The target is a DUF3907 domain-containing protein from Bacillaceae.

Target sequence: MGNDLVKRQLQFTMDNMEQAAEELRSFLNEATLTNLIAEGSETSEEDFQLILDQFRRLLVFFDEGRESGNLLLRSENFRKSAAEKTLYWIFHQCVEEFFQPHFDIWYEDSRAAYTGKNAIRFRTEVPQKIKEIVKVIEGPLQEVREELEYYETDYRTKVKQRESK

Starting binder sequence: MDEFKEFKKVLRAYIEVVLKSDVKEKDFYVRELYLMIDYVEVLEEIQEDPDDPEVEKLVRRVARRYRFLFREVDELYERQRDDDDDDDD

Predicted complex (target, then binder):
């Protein structure tokens, strides 16, 4: 049960993270500041840069989580402890960072929270292409958030214990 | 001897520097540094299996990323070390 559950969670997570990472990568490969501004948006150049930087950060974290998880899945000897640490890290550094970004550039609307269906709102006006990519990656990340909900509490307790010392 | 142990040692030192400073976004840096320590522990466990060049490649990429993302913290750390050395005598 334990090894089988964690291995299935890891595989499920890798599949969804791959989907999110590939969509985000495709967007970032095609996006230019000029193309986004040409959509007639009132978004300032500074706000554009902050949003694009957050997407680049997320893609780095998505790729690191995927590479670690896939290395574990291809090993002949499945390492449950390392897999749990990988899933914990993915939950906090990838999933929570998307839904509750530290830099407060978007947020999850409480009326649509946890639906995985167009729940993300921006604090400034943004081009439609930015709304679309956030909506596209929201679904896979919500699937991971639901599967890995167990890890949310452990992270917060762990951080508080470290800060208190 | 172990590169991972040295990595975590530096990361813990960075956390101490951030906690003592008045740097903007202190909570962000502390959170990111603790998560990076957690990630290094994952890499340590993966490496216990037969050598995989993809693990070494991942370790090097992560090491490069931490220097890039934590430039401000690294500058504070270097400044604190220079001041301590000058003041000890």
């Amino acid at each position: 049960m334990g090894n089988d559950l964690v291995k299935r969670q890891l595989q499920f997570t890798m599949d969804n993270m791959e989907q999110a990472a590939e969509e985000l990568r495709s967007f970032l490969n095609e996006a230019t500041l000029t193309n986004l501004i040409a959509e007639g948006s009132e978004t300032s150049e500074e706000d554009f840069q902050l949003i694009l930087d957050q997407f680049r950060r997320l893609l780095v974290f998505f790729d690191e989580g995927r590479e670690s998880g896939n290395l574990l899945l291809r090993s002949e000897n499945f390492r449950k402890s390392a897999a749990e640490k990988t899933l914990y890290w993915i939950f906090h550094q990838c999933v929570e960072e998307f839904f509750q970004p530290h830099f407060d550039i978007w947020y999850e609307d409480s009326r649509a929270a946890y639906t995985g269906k167009n729940a993300i709102r921006f604090r400034t006006e943004v081009p439609q292409k930015i709304k679309e990519i956030v909506k596209v990656i929201e679904g896979p990340l919500q699937e991971v958030r639901e599967e890995l909900e167990y890890y949310e509490t452990d992270y917060r307790t762990k951080v508080k214990q470290r800060e208190s010392k | 001897m172990d590169e991972f142990k040295e990595f975590k040692k530096v990361l813990r030192a960075y956390i101490e520097v951030v906690l003592k400073s008045d740097v903007k976004e202190k909570d962000f840096y502390v959170r990111e540094l603790y998560l990076m320590i957690d990630y290094v522990e994952v890499l340590e466990e993966i490496q216990e299996d037969p050598d995989d060049p993809e693990v070494e490649k991942l370790v090097r990429r992560v090491a490069r990323r931490y220097r890039f993302l934590f430039r401000e913290v690294d500058e504070l750390y270097e400044r604190q070390r220079d001041d301590d050395d000058d003041d000890d005598d």

All structures and binding effects described here are predicted by computation, not measured in a laboratory.

The Glu54Arg/Arg65Phe mutant should bind the target far less avidly than the starting design, the first incumbent. In helix 3 of the binder, Glu54 only grazes the target, whereas Arg65 lies against target Phe61 and forms a salt bridge with Glu64. Phenylalanine cannot supply that charge, a plausible cost, but the mutant has no reliably modelled position to inspect.

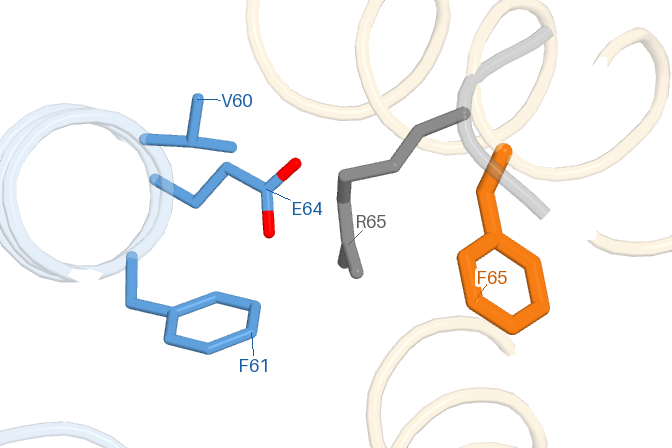
Arg65Phe overlaid on the earlier pose near target Val60, Phe61 and Glu64, with the old side chain gray, the new orange and target residues blue. In every panel, a dashed line is a polar contact in that particular model; only those that persist from model to model count as bonds in the text.

Phe28Arg with Glu32Leu in the binder is expected to lower affinity sharply. In helix 2, Phe28 rests against target Arg57, His102 and Phe103, while Glu32 pairs with Arg57 and hydrogen-bonds to Gln93. No dependable complex emerges, perhaps because the swaps bring a positive charge toward Arg57 while removing its acidic partner.

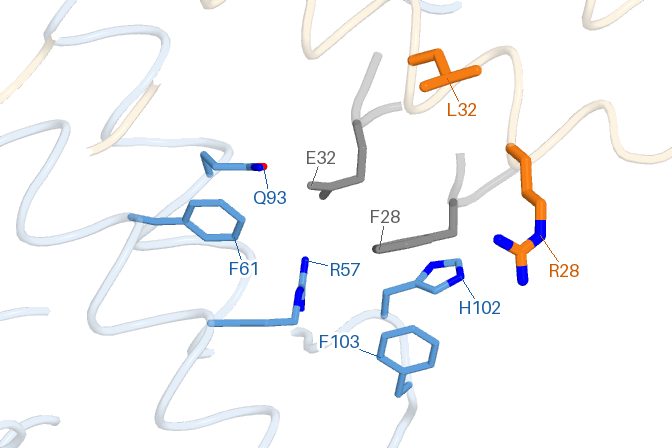
Phe28Arg and Glu32Leu overlaid on the earlier pose near target Arg57, Gln93, His102 and Phe103.

Following Glu25Arg and Leu35Ala, the complex shows essentially unchanged predicted binding, and neither swap is kept. The binder's loop residue 25 trades a hydrogen bond to target His102 for a salt bridge with Asp53. Ala35 gives up leucine's side-chain contacts with target Trp89 and His92, but keeps Gln93 and meets Phe61 as the binder shifts. These gains may offset the lost bulk.

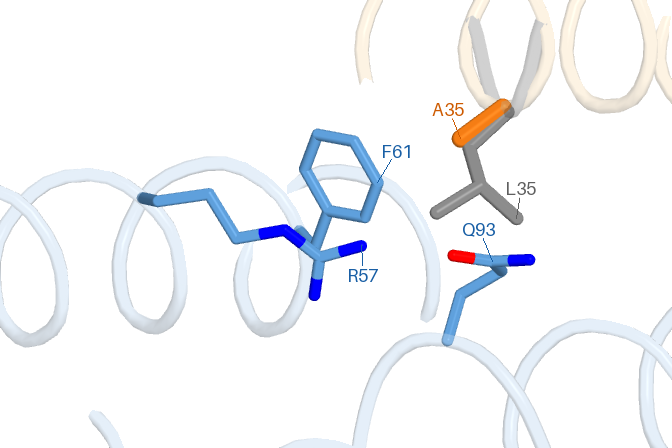
Leu35Ala near target Arg57, Phe61 and Gln93, with the old binder overlaid on the new pose.

The Asp27Pro/Glu32Asp mutant should bind about as well as the incumbent, which stays. Binder residue 27 has little target contact to lose. The shorter Asp32 preserves the links to target Arg57 and Gln93 and adds a hydrogen bond to His102, suggesting that either acid serves here.

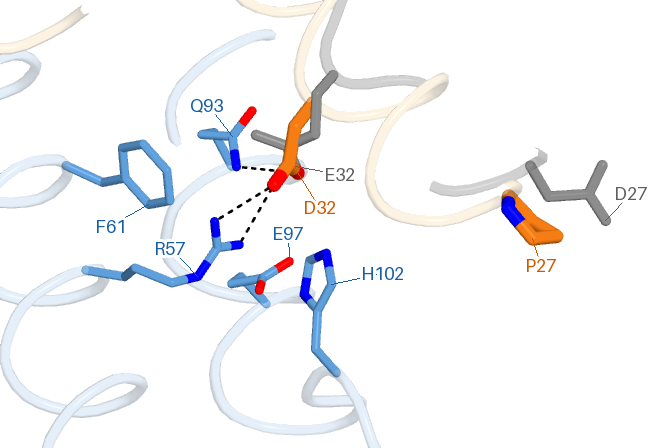
Glu32Asp and Asp27Pro, with target Arg57, Gln93, Glu97 and His102.

Val42Ile with Asp51Glu in the binder is expected to raise affinity, and this design becomes the incumbent. In helix 2, Val42 touches target Lys85, whereas isoleucine, one carbon larger, also reaches Thr86 and Trp89. Binder Ile46 gains contact with target Leu71 as well. Since loop residue 51 makes no lasting target contact, fuller nonpolar packing at 42 is the likelier cause.

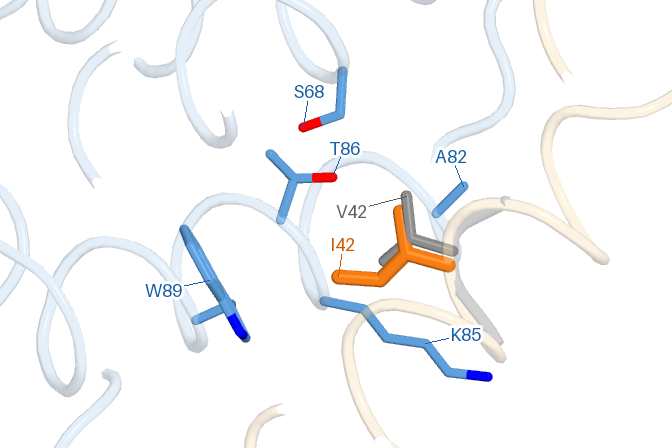
Val42Ile beside target Lys85, Thr86 and Trp89.

Following Leu35Thr and Arg65Lys, the complex shows impaired predicted binding. Binder Thr35 still meets target Trp89 and Gln93 but loses leucine's contact with Tyr155. Lys65, though positive, stays against target Val60 without arginine's salt bridge to Glu64. Alanine was tolerated at 35, so threonine's branched, polar shape or the missing bridge seems a better explanation than size.

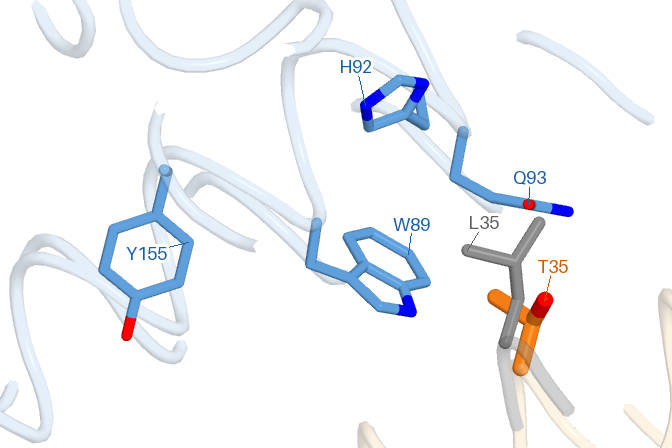
Leu35Thr near target Trp89, His92, Gln93 and Tyr155.

The Asp49Gly/Arg67Ala mutant should bind more avidly than the incumbent, and replaces it. Neither binder position, in a loop and helix 3 respectively, holds a steady target contact before or after. Elsewhere, binder Glu54 settles against target Leu71 and Arg65 moves from Val60 to Phe61. Glycine may let helix 3 seat differently, but the contacts do not establish a cause.

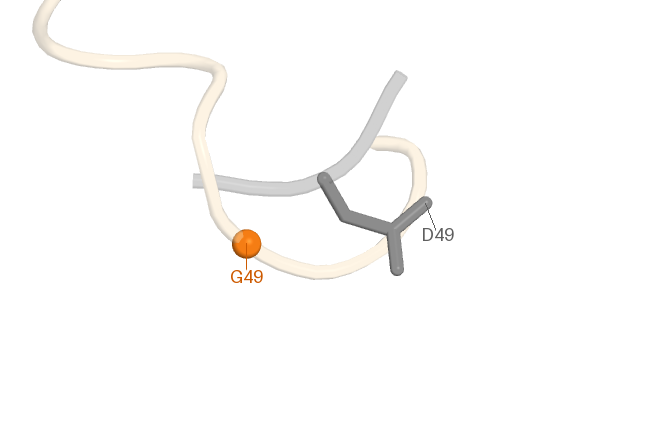
Asp49Gly, with no target residue close enough to draw.

Glu45Asp with Val62Ser in the binder is expected to lower affinity. Asp45, in helix 2, keeps the salt bridge with target Lys85 but loses glutamate's hydrogen bond to the Ala82 backbone and its packing against Ala82 and Lys85. Ser62, in helix 3, gains a hydrogen bond to target Glu64. Reach may therefore matter at 45, although the serine could also contribute.

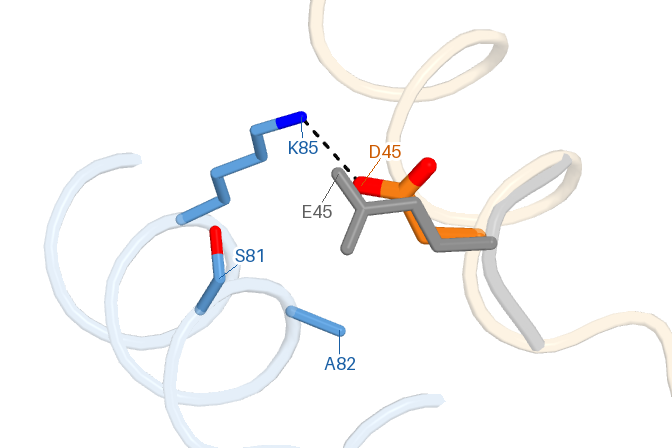
Glu45Asp beside target Ser81, Ala82 and Lys85.

Following Tyr39Arg and Val59Leu, the complex shows severely impaired predicted binding. Binder Tyr39, in helix 2, lies against target Glu64, Ser68 and Trp89 and hydrogen-bonds to the Glu64 backbone. Arginine forms a salt bridge with Glu64 and a hydrogen bond to Ser68, but retains packing only with Trp89. Residue 59 stays clear of the target, so losing the broad aromatic ring is the likelier cost.

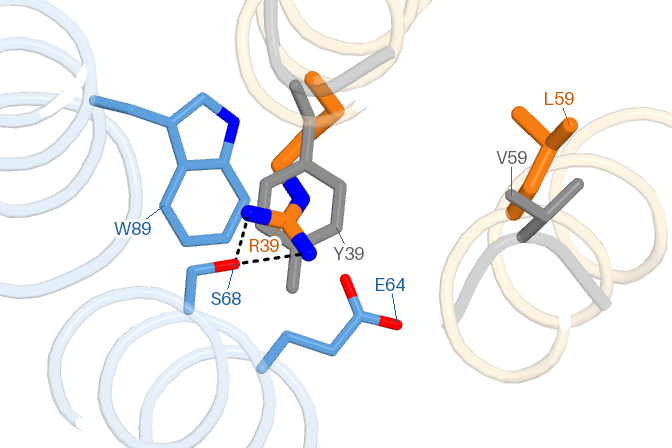
Tyr39Arg and Val59Leu, with target Glu64, Ser68 and Trp89.

The Ile42Tyr/Glu54Met mutant should bind far less avidly than the incumbent, and cannot be placed on the target with confidence. Tyrosine is probably too large for the space binder Ile42 fills among target Lys85, Thr86 and Trp89. Met54 would remove an acid near target Glu67, seemingly a benefit, but its effect cannot be separated.

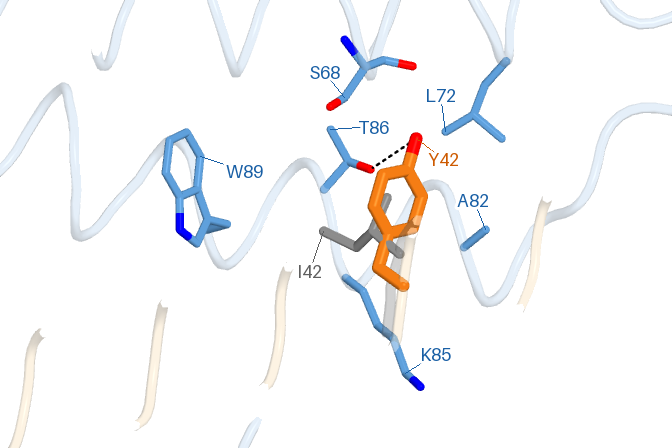
Ile42Tyr among target Ala82, Lys85, Thr86 and Trp89.

Glu32Gln with Leu35Ile in the binder is expected to lower affinity greatly. Gln32 keeps the hydrogen bond to target Gln93, and Ile35 adds Tyr155 to leucine's contacts. However, the binder shifts, separating its Ile42, Ile46 and Arg65 from target Thr86, Leu71 and Phe61, respectively. Isoleucine, like threonine, branches next to the backbone and may fit poorly at 35, though the lost charge at 32 could also matter.

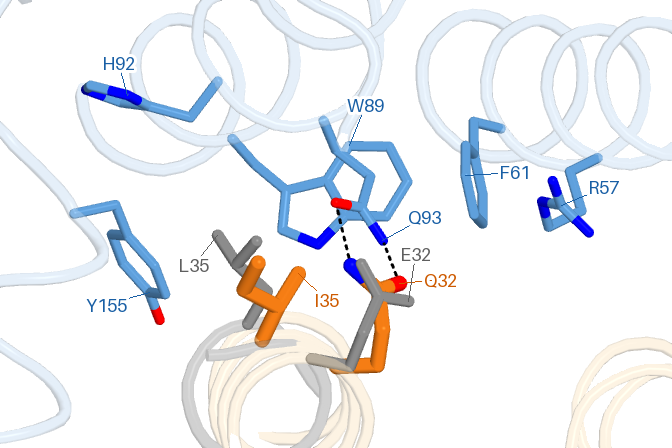
Leu35Ile and Glu32Gln near target Arg57, Trp89, Gln93 and Tyr155.

Following Glu45Arg and Val55Ile, the complex shows roughly unchanged predicted binding, and the incumbent stays. Binder residue 55 only brushes target Leu71 in either form. Arg45 places a like charge beside target Lys85, yet still lies along Ala82 and Lys85 and hydrogen-bonds to Ser81, while binder Glu41 takes over the salt bridge. This suggests that length counts for more than charge at 45.

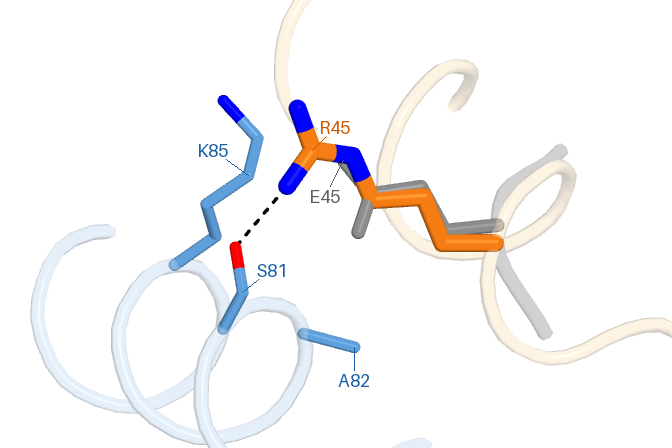
Glu45Arg beside target Ser81, Ala82 and Lys85.

The Val59Leu/Gln80Met mutant should bind much as the incumbent does, and is not kept. Both positions lie in the binder's helix 3 without lasting target contact. That Leu59 is tolerated here strengthens the case against Tyr39Arg in their earlier pairing.

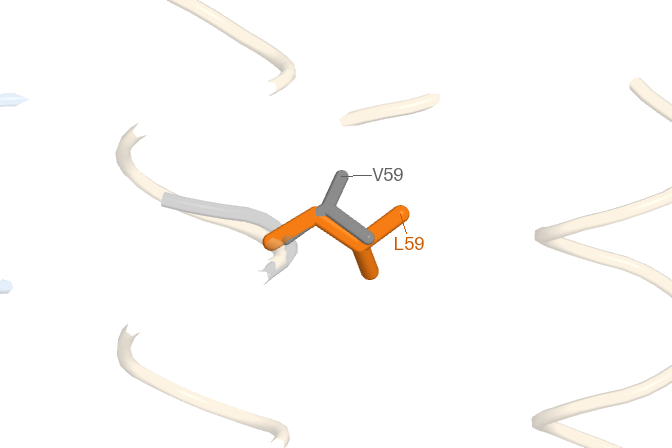
Val59Leu, with no target residue near enough to show.

Ile46His with Val55Ala in the binder is expected to lower affinity steeply, leaving no trustworthy model of the complex. Ile46, in helix 2, sits against target Ser68, Leu71 and Leu72, a largely nonpolar patch that probably suits a polar ring poorly. Val55 scarcely meets the target, although shrinking it might loosen the binder's own packing.

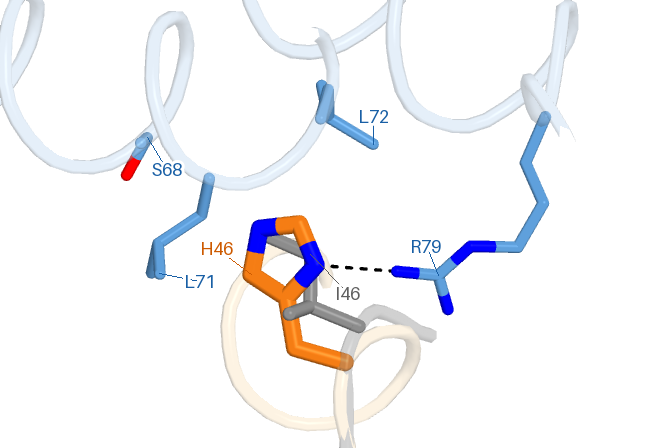
Ile46His near target Ser68, Leu71, Leu72 and Arg79.

Following Ile42Leu and Asp52Glu, the complex shows greatly impaired predicted binding. Binder Leu42 keeps target Lys85 and Thr86 but exchanges Trp89 for Ala82, and binder Glu54 and Arg65 lose their packing against the target. Loop residue 52 has no steady target contact. Because leucine and isoleucine are the same size, the shape at 42 appears important.

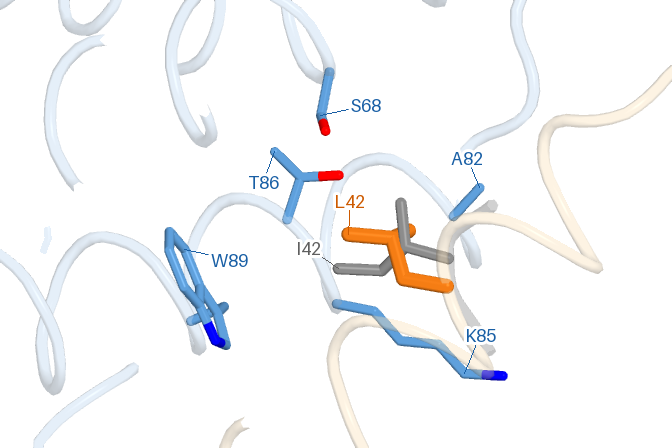
Ile42Leu among target Ala82, Lys85, Thr86 and Trp89.

The Asp38Asn/Glu45Arg mutant should bind far less avidly than the incumbent, and its placement is uncertain. Arg45 was tolerated earlier, so suspicion falls on Asn38 or the combination, as both swaps remove negative charge from helix 2. Binder Asp38 pairs with target Arg162 in the starting design but merely skims Trp89 in the incumbent, so its contacts offer little explanation.

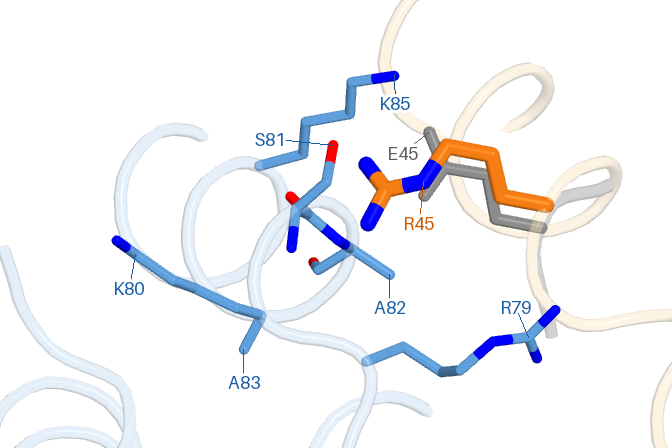
Glu45Arg overlaid on the earlier pose near target Arg79, Ser81, Ala82 and Lys85.

Tyr39Arg with Arg65Asn in the binder is expected to lower affinity substantially. Arg39 again makes polar links to target Glu64 and Ser68 without tyrosine's packing against them. Asn65 reduces a salt bridge with target Glu64 to a hydrogen bond and leaves Phe61 for Val60. Both swaps plausibly contribute, and the new charge pair at 39 apparently cannot compensate.

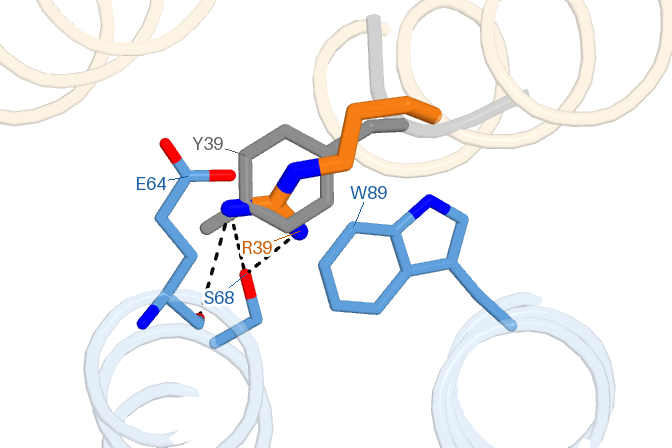
Tyr39Arg beside target Glu64, Ser68 and Trp89.

Following Asp38Asn and Glu45Thr, the complex shows severely impaired predicted binding. Binder Asn38 makes only glancing contact with target Tyr88 and Trp89. The short Thr45 still touches target Ala82 but loses Lys85 and the hydrogen bonds to Arg79 and Ala82. This fits a need for length at 45, although Asn38 again accompanies a large loss.

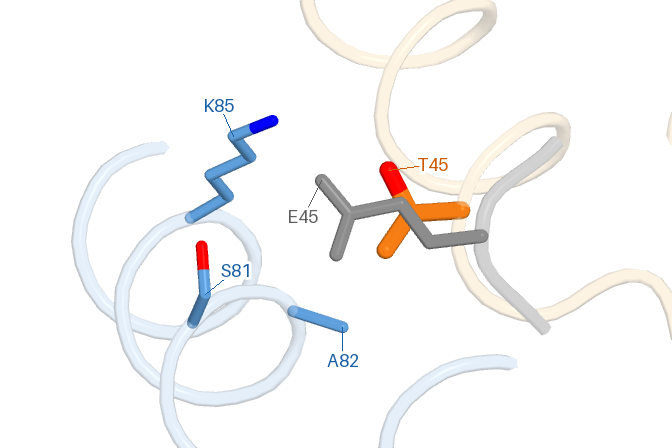
Glu45Thr beside target Ser81, Ala82 and Lys85.

The best design overall carries Val42Ile, Asp49Gly, Asp51Glu and Arg67Ala. It has a confidently modelled interface and is predicted to bind far better than the starting design.

Final binder sequence: MDEFKEFKKVLRAYIEVVLKSDVKEKDFYVRELYLMIDYVEILEEIQEGPEDPEVEKLVRRVARRYAFLFREVDELYERQRDDDDDDDD

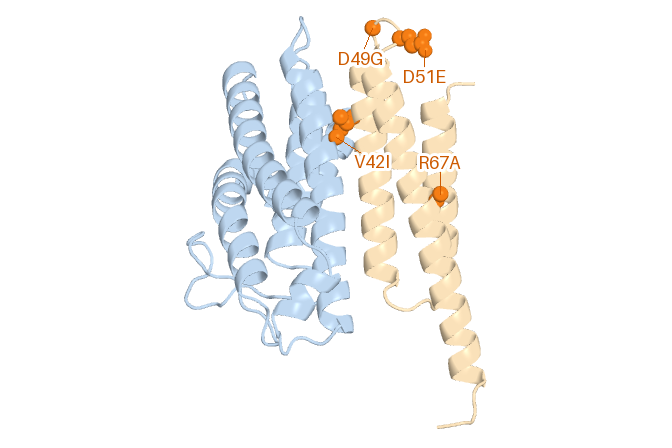
The final complex, with the target pale blue, the binder pale orange and side chains that differ from the start as orange spheres.

The predictions favor a binder whose helix 2 fits closely against the target's helices, though paired swaps leave individual preferences inferred. Central are an aromatic Tyr39 against target Glu64, Ser68 and Trp89, isoleucine at 42 against Lys85, Thr86 and Trp89, and a nonpolar Ile46 against Leu71 and Leu72. Binder position 45 appears to need a long side chain along target Ala82 and Lys85, and position 35 tolerates leucine or alanine near Gln93. The favored designs also keep Phe28 against target His102 and Phe103, an acid at 32 near Gln93, and Asp38. On helix 3, Lys57 and Arg61 pair with target Glu67, and Arg65 with Glu64. Gly49 and Ala67 are favored together without contacting the target.

The predictions argue against arginine at binder position 28 or 39, leucine or tyrosine at 42, histidine at 46, short side chains at 45, threonine or isoleucine at 35, and replacing Arg65. On this surface they favor preserving close packing over trading it for extra polar contacts.